Side-chain changes in a nanobody directed at a HigA2-like helix-turn-helix protein

The starting design is a 116-residue nanobody (VHH) modelled against a HigA2-like helix-turn-helix domain-containing protein from Gammaproteobacteria. All structures and binding effects described here are computed, and none has been measured in the laboratory.

Target sequence: MANEIFDDVFDALEDDPVRRKNLKLRSQLMSEINAKINEGRQTQKELALILETTQPRVSALRKGKINGFRLDMLFDFSVRLGLNLSLSKVA

Starting design: EVKLVESGGGLVQPGGSLRLSCAASGSISSLLFVGWYRQTPGKQRDLVADIFSDGDTDYGDSVKGRFTISRDNTKNTVYLQMNSLKPEDTAVYYCYGSRDGDSDYWGQGTQVTVSS

Co-folded model of the target and the binder:
């Protein structure tokens, strides 16, 4: 069972199209980060060191508390975890 | 800006209890979480407990079952109830909070000493 918000819930949570796009991108990044974390066996303390953050913030990340994370923060986390993510333009 | 001020530290005998308070200058409900770290000389800071804005909590393994974190939004305060204290709990306890994004706030610390 997915712990993530459905796409239509994103639409209900944010009326501003710019903020909505930002929210959707942050949710996608968080999902990729959590998938990478779930592949490993690191403790929250070890993850905090890798991500250069704190244990409560790692806990918030794993619990999906999206409002605590800006887009740039999530991108930095992806780089520190060794994810090779890039942006592509959609026609 | 949020300023965090700890109180309630002191000297207590093994098996005793203390209640730490962390008072915030701004609205505590605007923080993603507030919690407690502790540090003994020569060691790294360890997470003790945290409480999130939605009420979720985390505890360090060594304090589970003995310590309880709680929040009172009307008093803008987070509490750490510490029961069954052991000499190993002796440390400086720091209140720590974070707003969305990367804004972090630390208190100056309060000493807890568990000794007979």
């Amino acid at each position: 069972m997915a712990n993530e918000i459905f796409d239509d819930v994103f639409d209900a949570l944010e009326d501003d199209p710019v903020r909505r796009k930002n929210l959707k991108l942050r949710s996608q990044l968080m999902s990729e980060i959590n998938a990478k974390i779930n592949e490993g066996r690191q403790t929250q303390k070890e993850l905090a060191l890798i991500l250069e953050t704190t244990q409560p913030r790692v806990s918030a990340l794993r619990k999906g508390k999206i409002n605590g994370f800006r887009l740039d923060m999530l991108f930095d986390f992806s780089v520190r975890l060794g994810l090779n993510l890039s942006l592509s333009k959609v026609a | 800006e949020v300023k965090l001020v700890e109180s309630g530290g002191g000297l207590v005998q093994p098996g005793g209890s203390l209640r730490l308070s962390c008072a915030a200058s701004g609205s505590i409900s605007s923080l993603l979480f507030v919690g407690w770290y502790r540090q003994t000389p020569g060691k790294q800071r360890d997470l003790v407990a945290d409480i999130f804005s939605d009420g979720d909590t985390d505890y360090g393994d060594s304090v589970k079952g003995r310590f309880t974190i709680s929040r009172d939004n009307t008093k803008n305060t987070v509490y750490l109830q510490m029961n069954s204290l052991k000499p190993e709990d002796t440390a400086v306890y720091y209140c720590y909070g974070s707003r969305d994004g990367d804004s972090d706030y630390w208190g100056q610390g309060t000493q807890v000493t568990v000794s007979s």

Residues are numbered sequentially along each chain, not by an antibody convention. The binder sits mainly over a helical stretch of the target, Q55 to K63, and the neighbouring loop residues T54 and K65. Binder residues F33 (CDR1), L47 (framework) and D50 (CDR2) gather around target P56. In CDR2, F52 lies against target A60 and K65, while D54, D56 and D58 pair with the target's lysines. CDR3 reaches target T54, R57, G68 and R70, and L32 of CDR1 also meets G68.

Each trial alters the best design so far, called the template, and is compared with it. Changes always refer to binder residues.

Trial 1. D50E lengthens an acidic CDR2 side chain that rests against target P56. The change is predicted to be severely damaging. The variant cannot be placed reliably on the target, so its contacts are unknown. The charge is the same, which suggests that the extra methylene is hard to accommodate beside the proline.

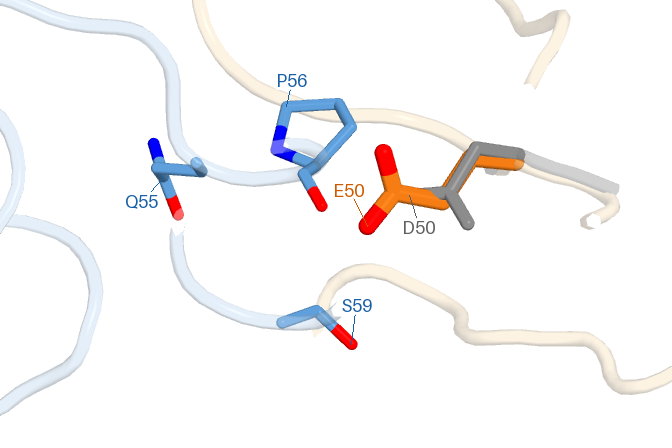
D50E placed on the template's pose near target Q55, P56 and S59, with the old side chain gray, the new one orange and target residues blue. These views use one predicted model apiece and draw its polar contacts as dashes; only those that persist from model to model count as bonds in the text.

Trial 2. F52L/D100S replaces the CDR2 ring lying on target A60 and K65 and a CDR3 aspartate touching target G68. The pair comes out far behind in the prediction, with no dependable binding arrangement. Losing a flat aromatic surface or an acid near a basic patch could each matter, and this trial cannot separate them.

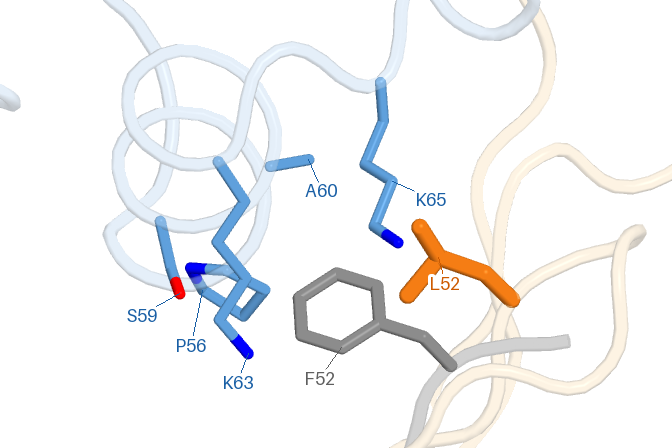
F52L with target P56, S59, A60, K63 and K65.

Trial 3. G101Q adds a side chain in CDR3, where glycine only grazes target R57, G68, R70 and M73. This variant comes out ahead in the prediction and becomes the template. Q101 lies against R70 and M73 and forms a hydrogen bond with target D72. Glutamine probably fills unused space, its methylenes covering the methionine while its amide meets a polar partner.

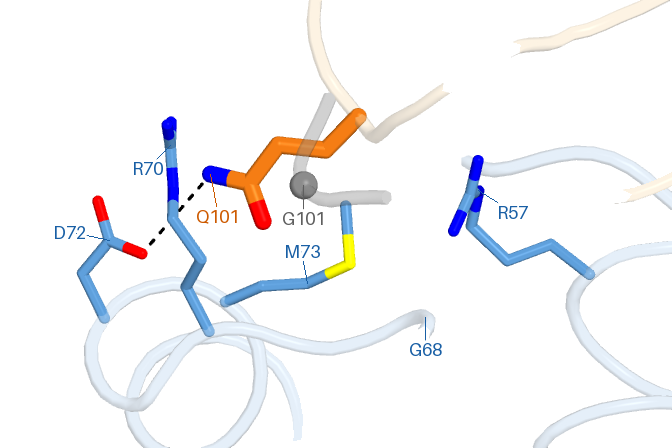
G101Q with target R57, G68, R70, D72 and M73.

Trial 4. D54S removes a CDR2 carboxylate that forms a salt bridge with target K65. The predicted damage is large, and the model finds no convincing placement for the binder. Serine is shorter and uncharged, so the likely cause is the lost pairing, which binder D56 apparently cannot make up for despite also reaching K65.

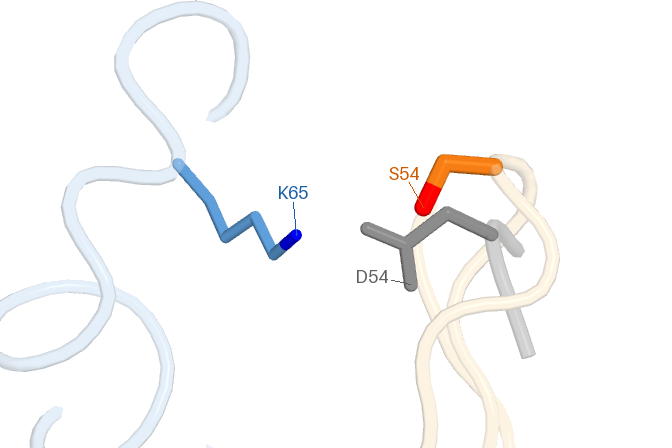
D54S with target K65.

Trial 5. L32Y/F52Y introduces tyrosine at two sites: L32 touches target G68, and F52 covers target P56, S59, A60 and K65. In the prediction the variant falls far behind the template. Its position on the target is uncertain. Added bulk or a hydroxyl confined without a good partner might be responsible, at either site or both.

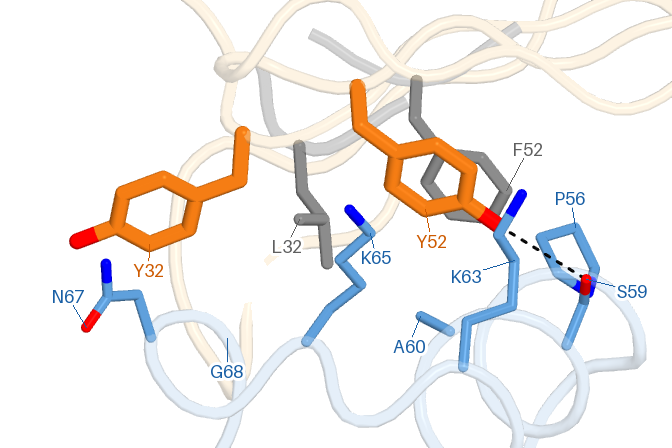
L32Y/F52Y with target P56, S59, A60, K63, K65, N67 and G68.

Trial 6. F33D puts a small acid in place of the CDR1 ring that rests on target P56. The change is predicted to be damaging. D33 makes only marginal contact with the proline, while binder D50 loses P56 and binder Y96 loses target T54. Elsewhere, binder L32 gains target N67, and the salt bridge to target K63 passes from binder D58 to D56. The ring seems to help seat its neighbours as well as covering the proline.

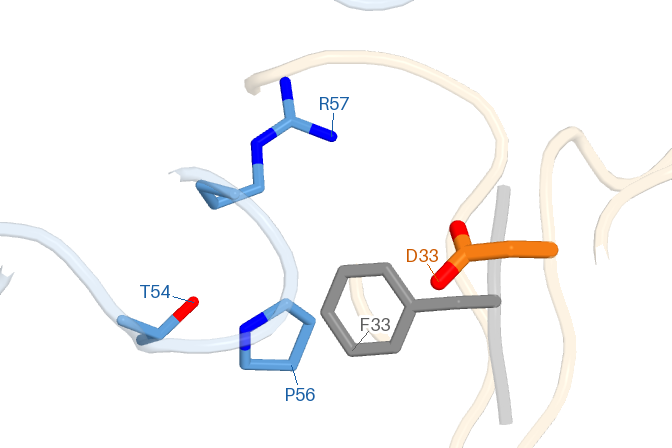
F33D with target T54, P56 and R57.

Trial 7. L32F enlarges the CDR1 side chain whose only steady contact is target G68. It is predicted to be advantageous and is carried forward with G101Q. F32 keeps G68 and extends across target R57, A60, K65 and F69. Binder D56 gains a salt bridge with target K63, while one between binder D46 and target K45 disappears. Glycine and alanine leave room on the target surface, and the ring probably fills it better than leucine, with the hydrocarbon stems of arginine and lysine alongside.

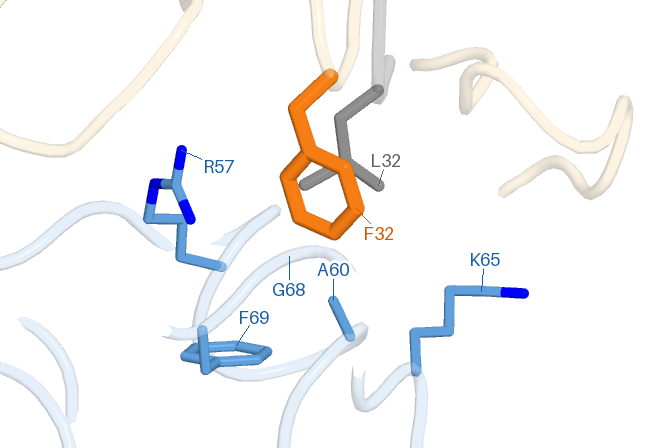
L32F with target R57, A60, K65, G68 and F69.

Trial 8. F52Y/D100E adds a hydroxyl to the ring on target P56, A60 and K65 and lengthens an aspartate that now only brushes target R57. Together the changes are predicted to be strongly damaging. Y52 keeps the ring's contacts and adds a hydrogen bond to the P56 backbone, E100 touches target G68, and binder Y37 reaches P56. These contacts do not explain the loss, and they show that an added hydrogen bond need not mean a better design.

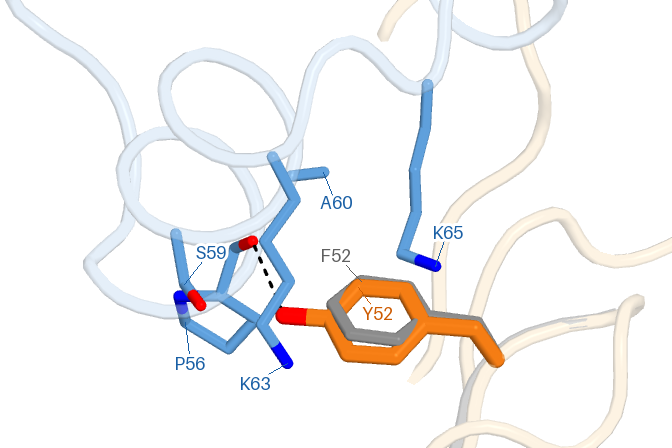
F52Y with target P56, S59, A60, K63 and K65.

Trial 9. F33D is tried on the template that now carries F32, again removing the ring from target P56. The variant comes out behind in the prediction. D33 scarcely reaches the proline, and this time the surrounding contacts hold. That points to lost nonpolar cover of P56 as a cost in itself, one that the adjacent F32 does not offset.

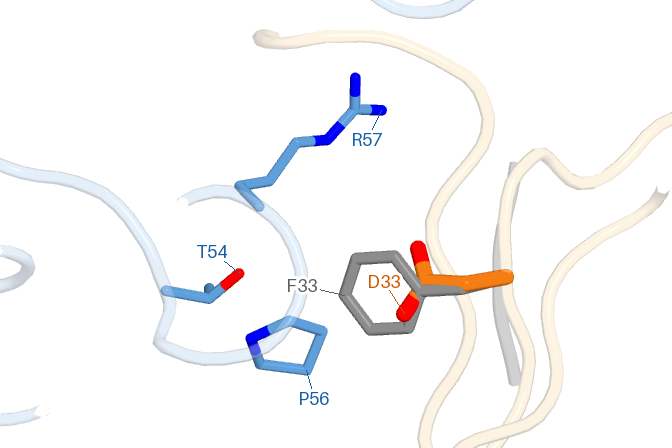
F33D with target T54, P56 and R57.

Trial 10. S98R places a long, positive side chain in CDR3, where serine has only slight contact with target R57 in this template. The prediction puts it far behind and yields no trustworthy complex. Repulsion between the two arginines is a plausible reason, though crowding could also contribute.

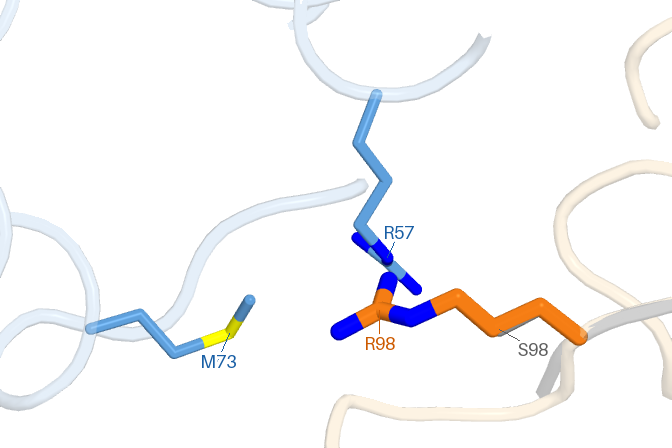
S98R placed on the template's pose near target R57 and M73.

Trial 11. F52Q substitutes a flexible amide for the ring on target P56, A60 and K65. Heavy damage is predicted, and the binder has no well-defined position. Proline, alanine and the lysine stem form a largely nonpolar patch, which glutamine is probably ill suited to cover.

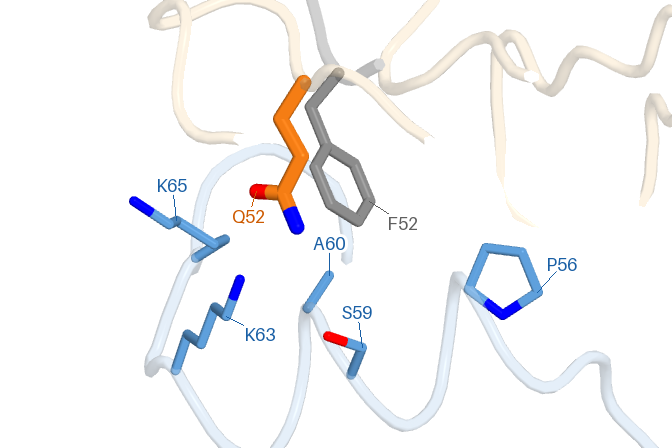
F52Q with target P56, S59, A60, K63 and K65.

Trial 12. F33L keeps a hydrophobic residue at the site facing target P56 but removes the ring. It comes out far behind in the prediction, without a credible docked structure. Aromatic faces stack well against proline, and the result suggests that hydrophobicity alone is not enough here.

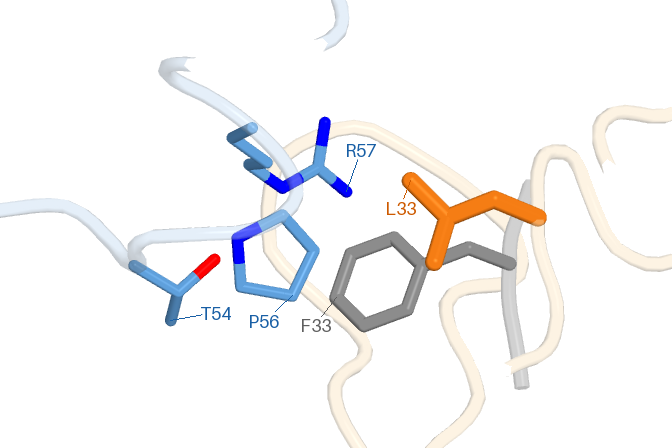
F33L with target T54, P56 and R57.

Trial 13. D58V replaces a CDR2 aspartate that accepts a hydrogen bond from target S59 and pairs with target K63. The change is predicted to be highly damaging. Valine makes only glancing contact with either partner. Binder L47 and F52 also lose target P56, although binder Y37 gains it and the D46 salt bridge to target K45 returns. The carboxylate likely anchors CDR2 to the helix in a way that a nonpolar side chain cannot.

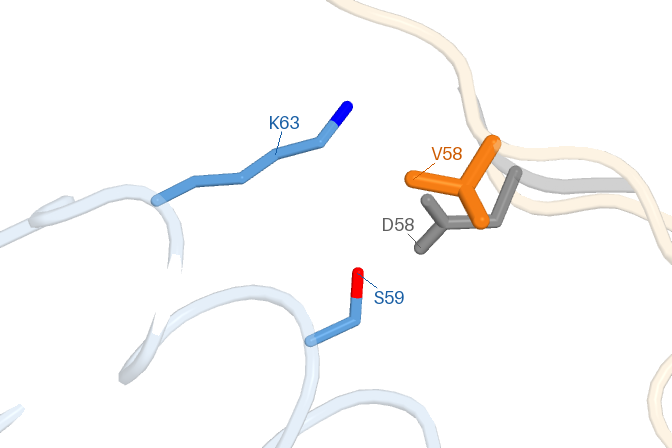
D58V with target S59 and K63.

Trial 14. F52L, made alone, exchanges the ring on target P56, A60 and K65 for a branched aliphatic group. This leaves the design far behind in the prediction. L52 retains A60 and K65 but no longer reaches P56, so it appears too small to span the patch. This change could have been enough to account for trial 2, leaving the effect of D100S unknown.

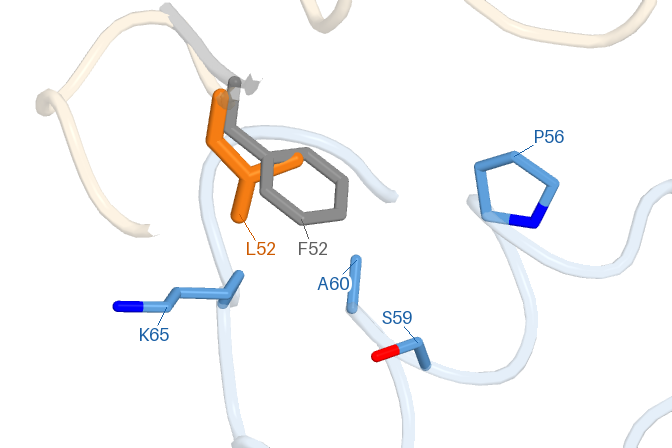
F52L with target P56, S59, A60 and K65.

Trial 15. D100E, also made alone, extends the CDR3 aspartate that sits loosely beside target R57. The predicted effect is damaging. E100 forms a backbone hydrogen bond with R57 and binder D46 pairs with target K45, but binder Q101 loses target M73. The longer side chain may shift the loop at its neighbour's expense. The loss is smaller than in trial 8, which suggests that F52Y added a cost of its own there.

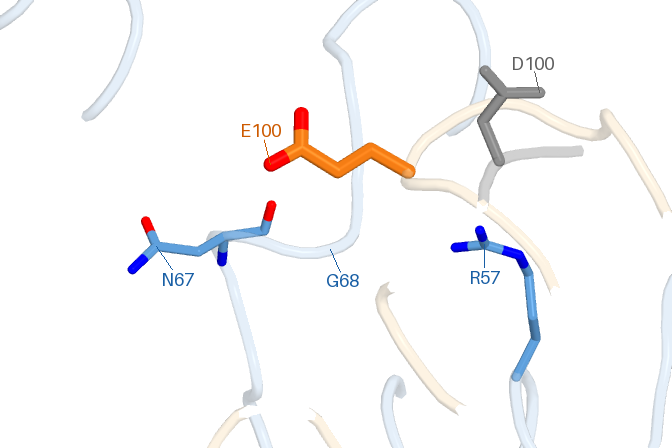
D100E with target R57, N67 and G68.

Trial 16. S98Q/D102Y alters two CDR3 residues: S98 is in faint contact with target R57, and D102 has no persistent target partner in this template. The pair comes out ahead in the prediction, and both changes join the template. Q98 forms a hydrogen bond with R57, Y102 has no steady target contact, and binder D46 regains its salt bridge with target K45. A neutral amide may reach the arginine without the repulsion proposed for R98. Y102 could still act indirectly through the loop, so neither change can be credited alone.

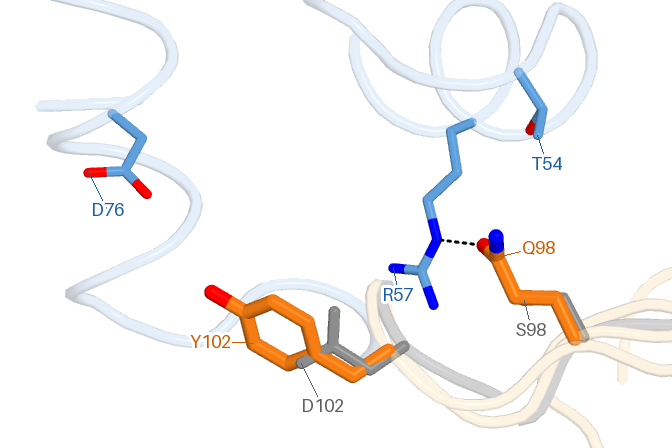
S98Q/D102Y with target T54, R57 and D76.

Trial 17. F33V shortens the CDR1 side chain, which now touches target T54 as well as P56. The prediction places the variant far behind. V33 keeps P56 but not T54, binder Y96 also loses T54, and binder F32 loses target K65. As with aspartate and leucine, the likely deficit is the ring's broad surface, although the contacts do not explain why both aliphatic residues fare worse than the acid.

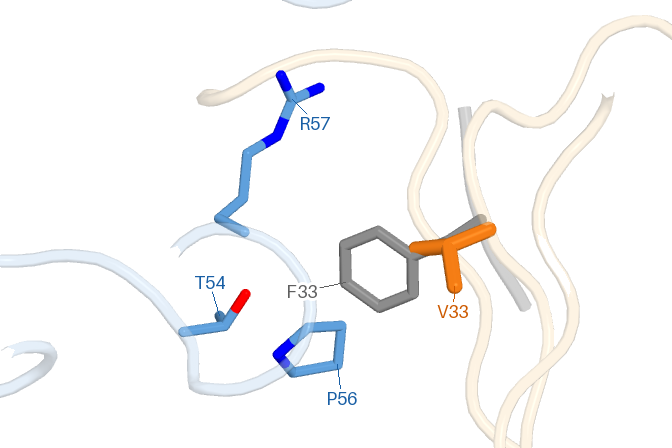
F33V with target T54, P56 and R57.

Trial 18. D50Y puts a large aromatic residue in place of the aspartate against target P56. It is predicted to be damaging. Y50 keeps P56 and both touches and hydrogen-bonds target S59. However, binder D58 loses its own bond to S59, binder T57 loses a backbone hydrogen bond to target K63, and the D46 salt bridge to target K45 breaks. Tyrosine seems to gain contacts by displacing existing ones, consistent with the limited room inferred from D50E.

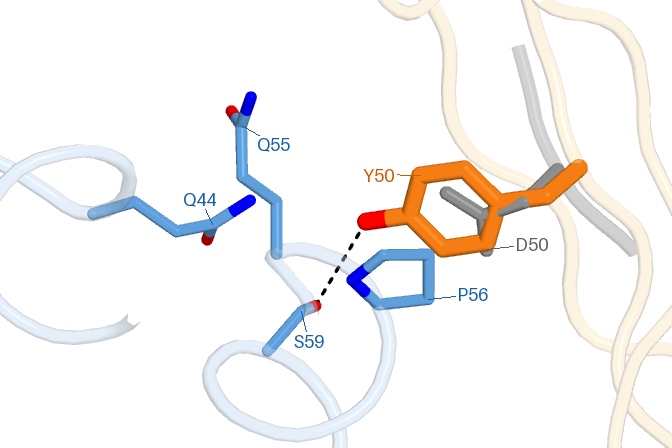
D50Y with target Q44, Q55, P56 and S59.

The best design overall is that of trial 16, carrying L32F/S98Q/G101Q/D102Y. It comes out far ahead of the starting design in the prediction, and its interface is modelled with confidence.

Final design: EVKLVESGGGLVQPGGSLRLSCAASGSISSLFFVGWYRQTPGKQRDLVADIFSDGDTDYGDSVKGRFTISRDNTKNTVYLQMNSLKPEDTAVYYCYGQRDQYSDYWGQGTQVTVSS

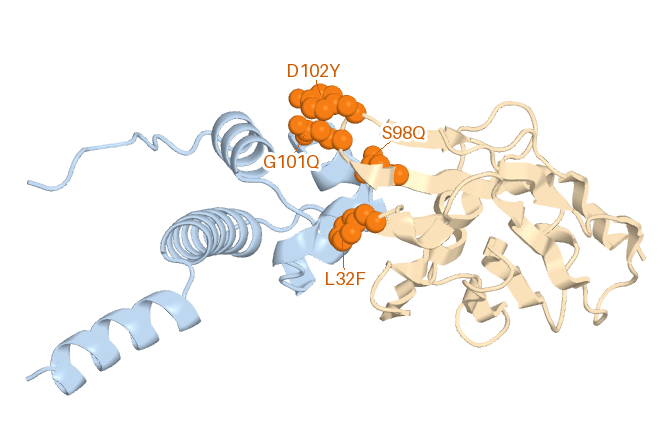
The final complex, with the target pale blue, the binder pale orange and the side chains that differ from the start as orange spheres.

Against this target, the predictions favor phenylalanine at three binder positions: F32 over target R57, A60, K65 and G68, F33 over T54 and P56, and F52 across P56, A60 and K65. They also favor an acidic CDR2 facing the target's lysines, with D54 on K65 and D58 on S59 and K63. Binder D56, never varied, bridges both lysines, and the likewise untested L47 and Y96 cover target Q55, P56 and T54. In CDR3, glutamine is favored at 101, where it retains contact with target M73 in the final model. Q98 beside target R57 is supported only in combination with Y102.

The predictions argue against smaller or polar replacements for F33 and F52, removing the acids at 54 and 58, enlarging D50 or D100, and placing arginine at 98 next to target R57. They favor side chains that fill open space while preserving the existing contacts around target P56, K63 and K65.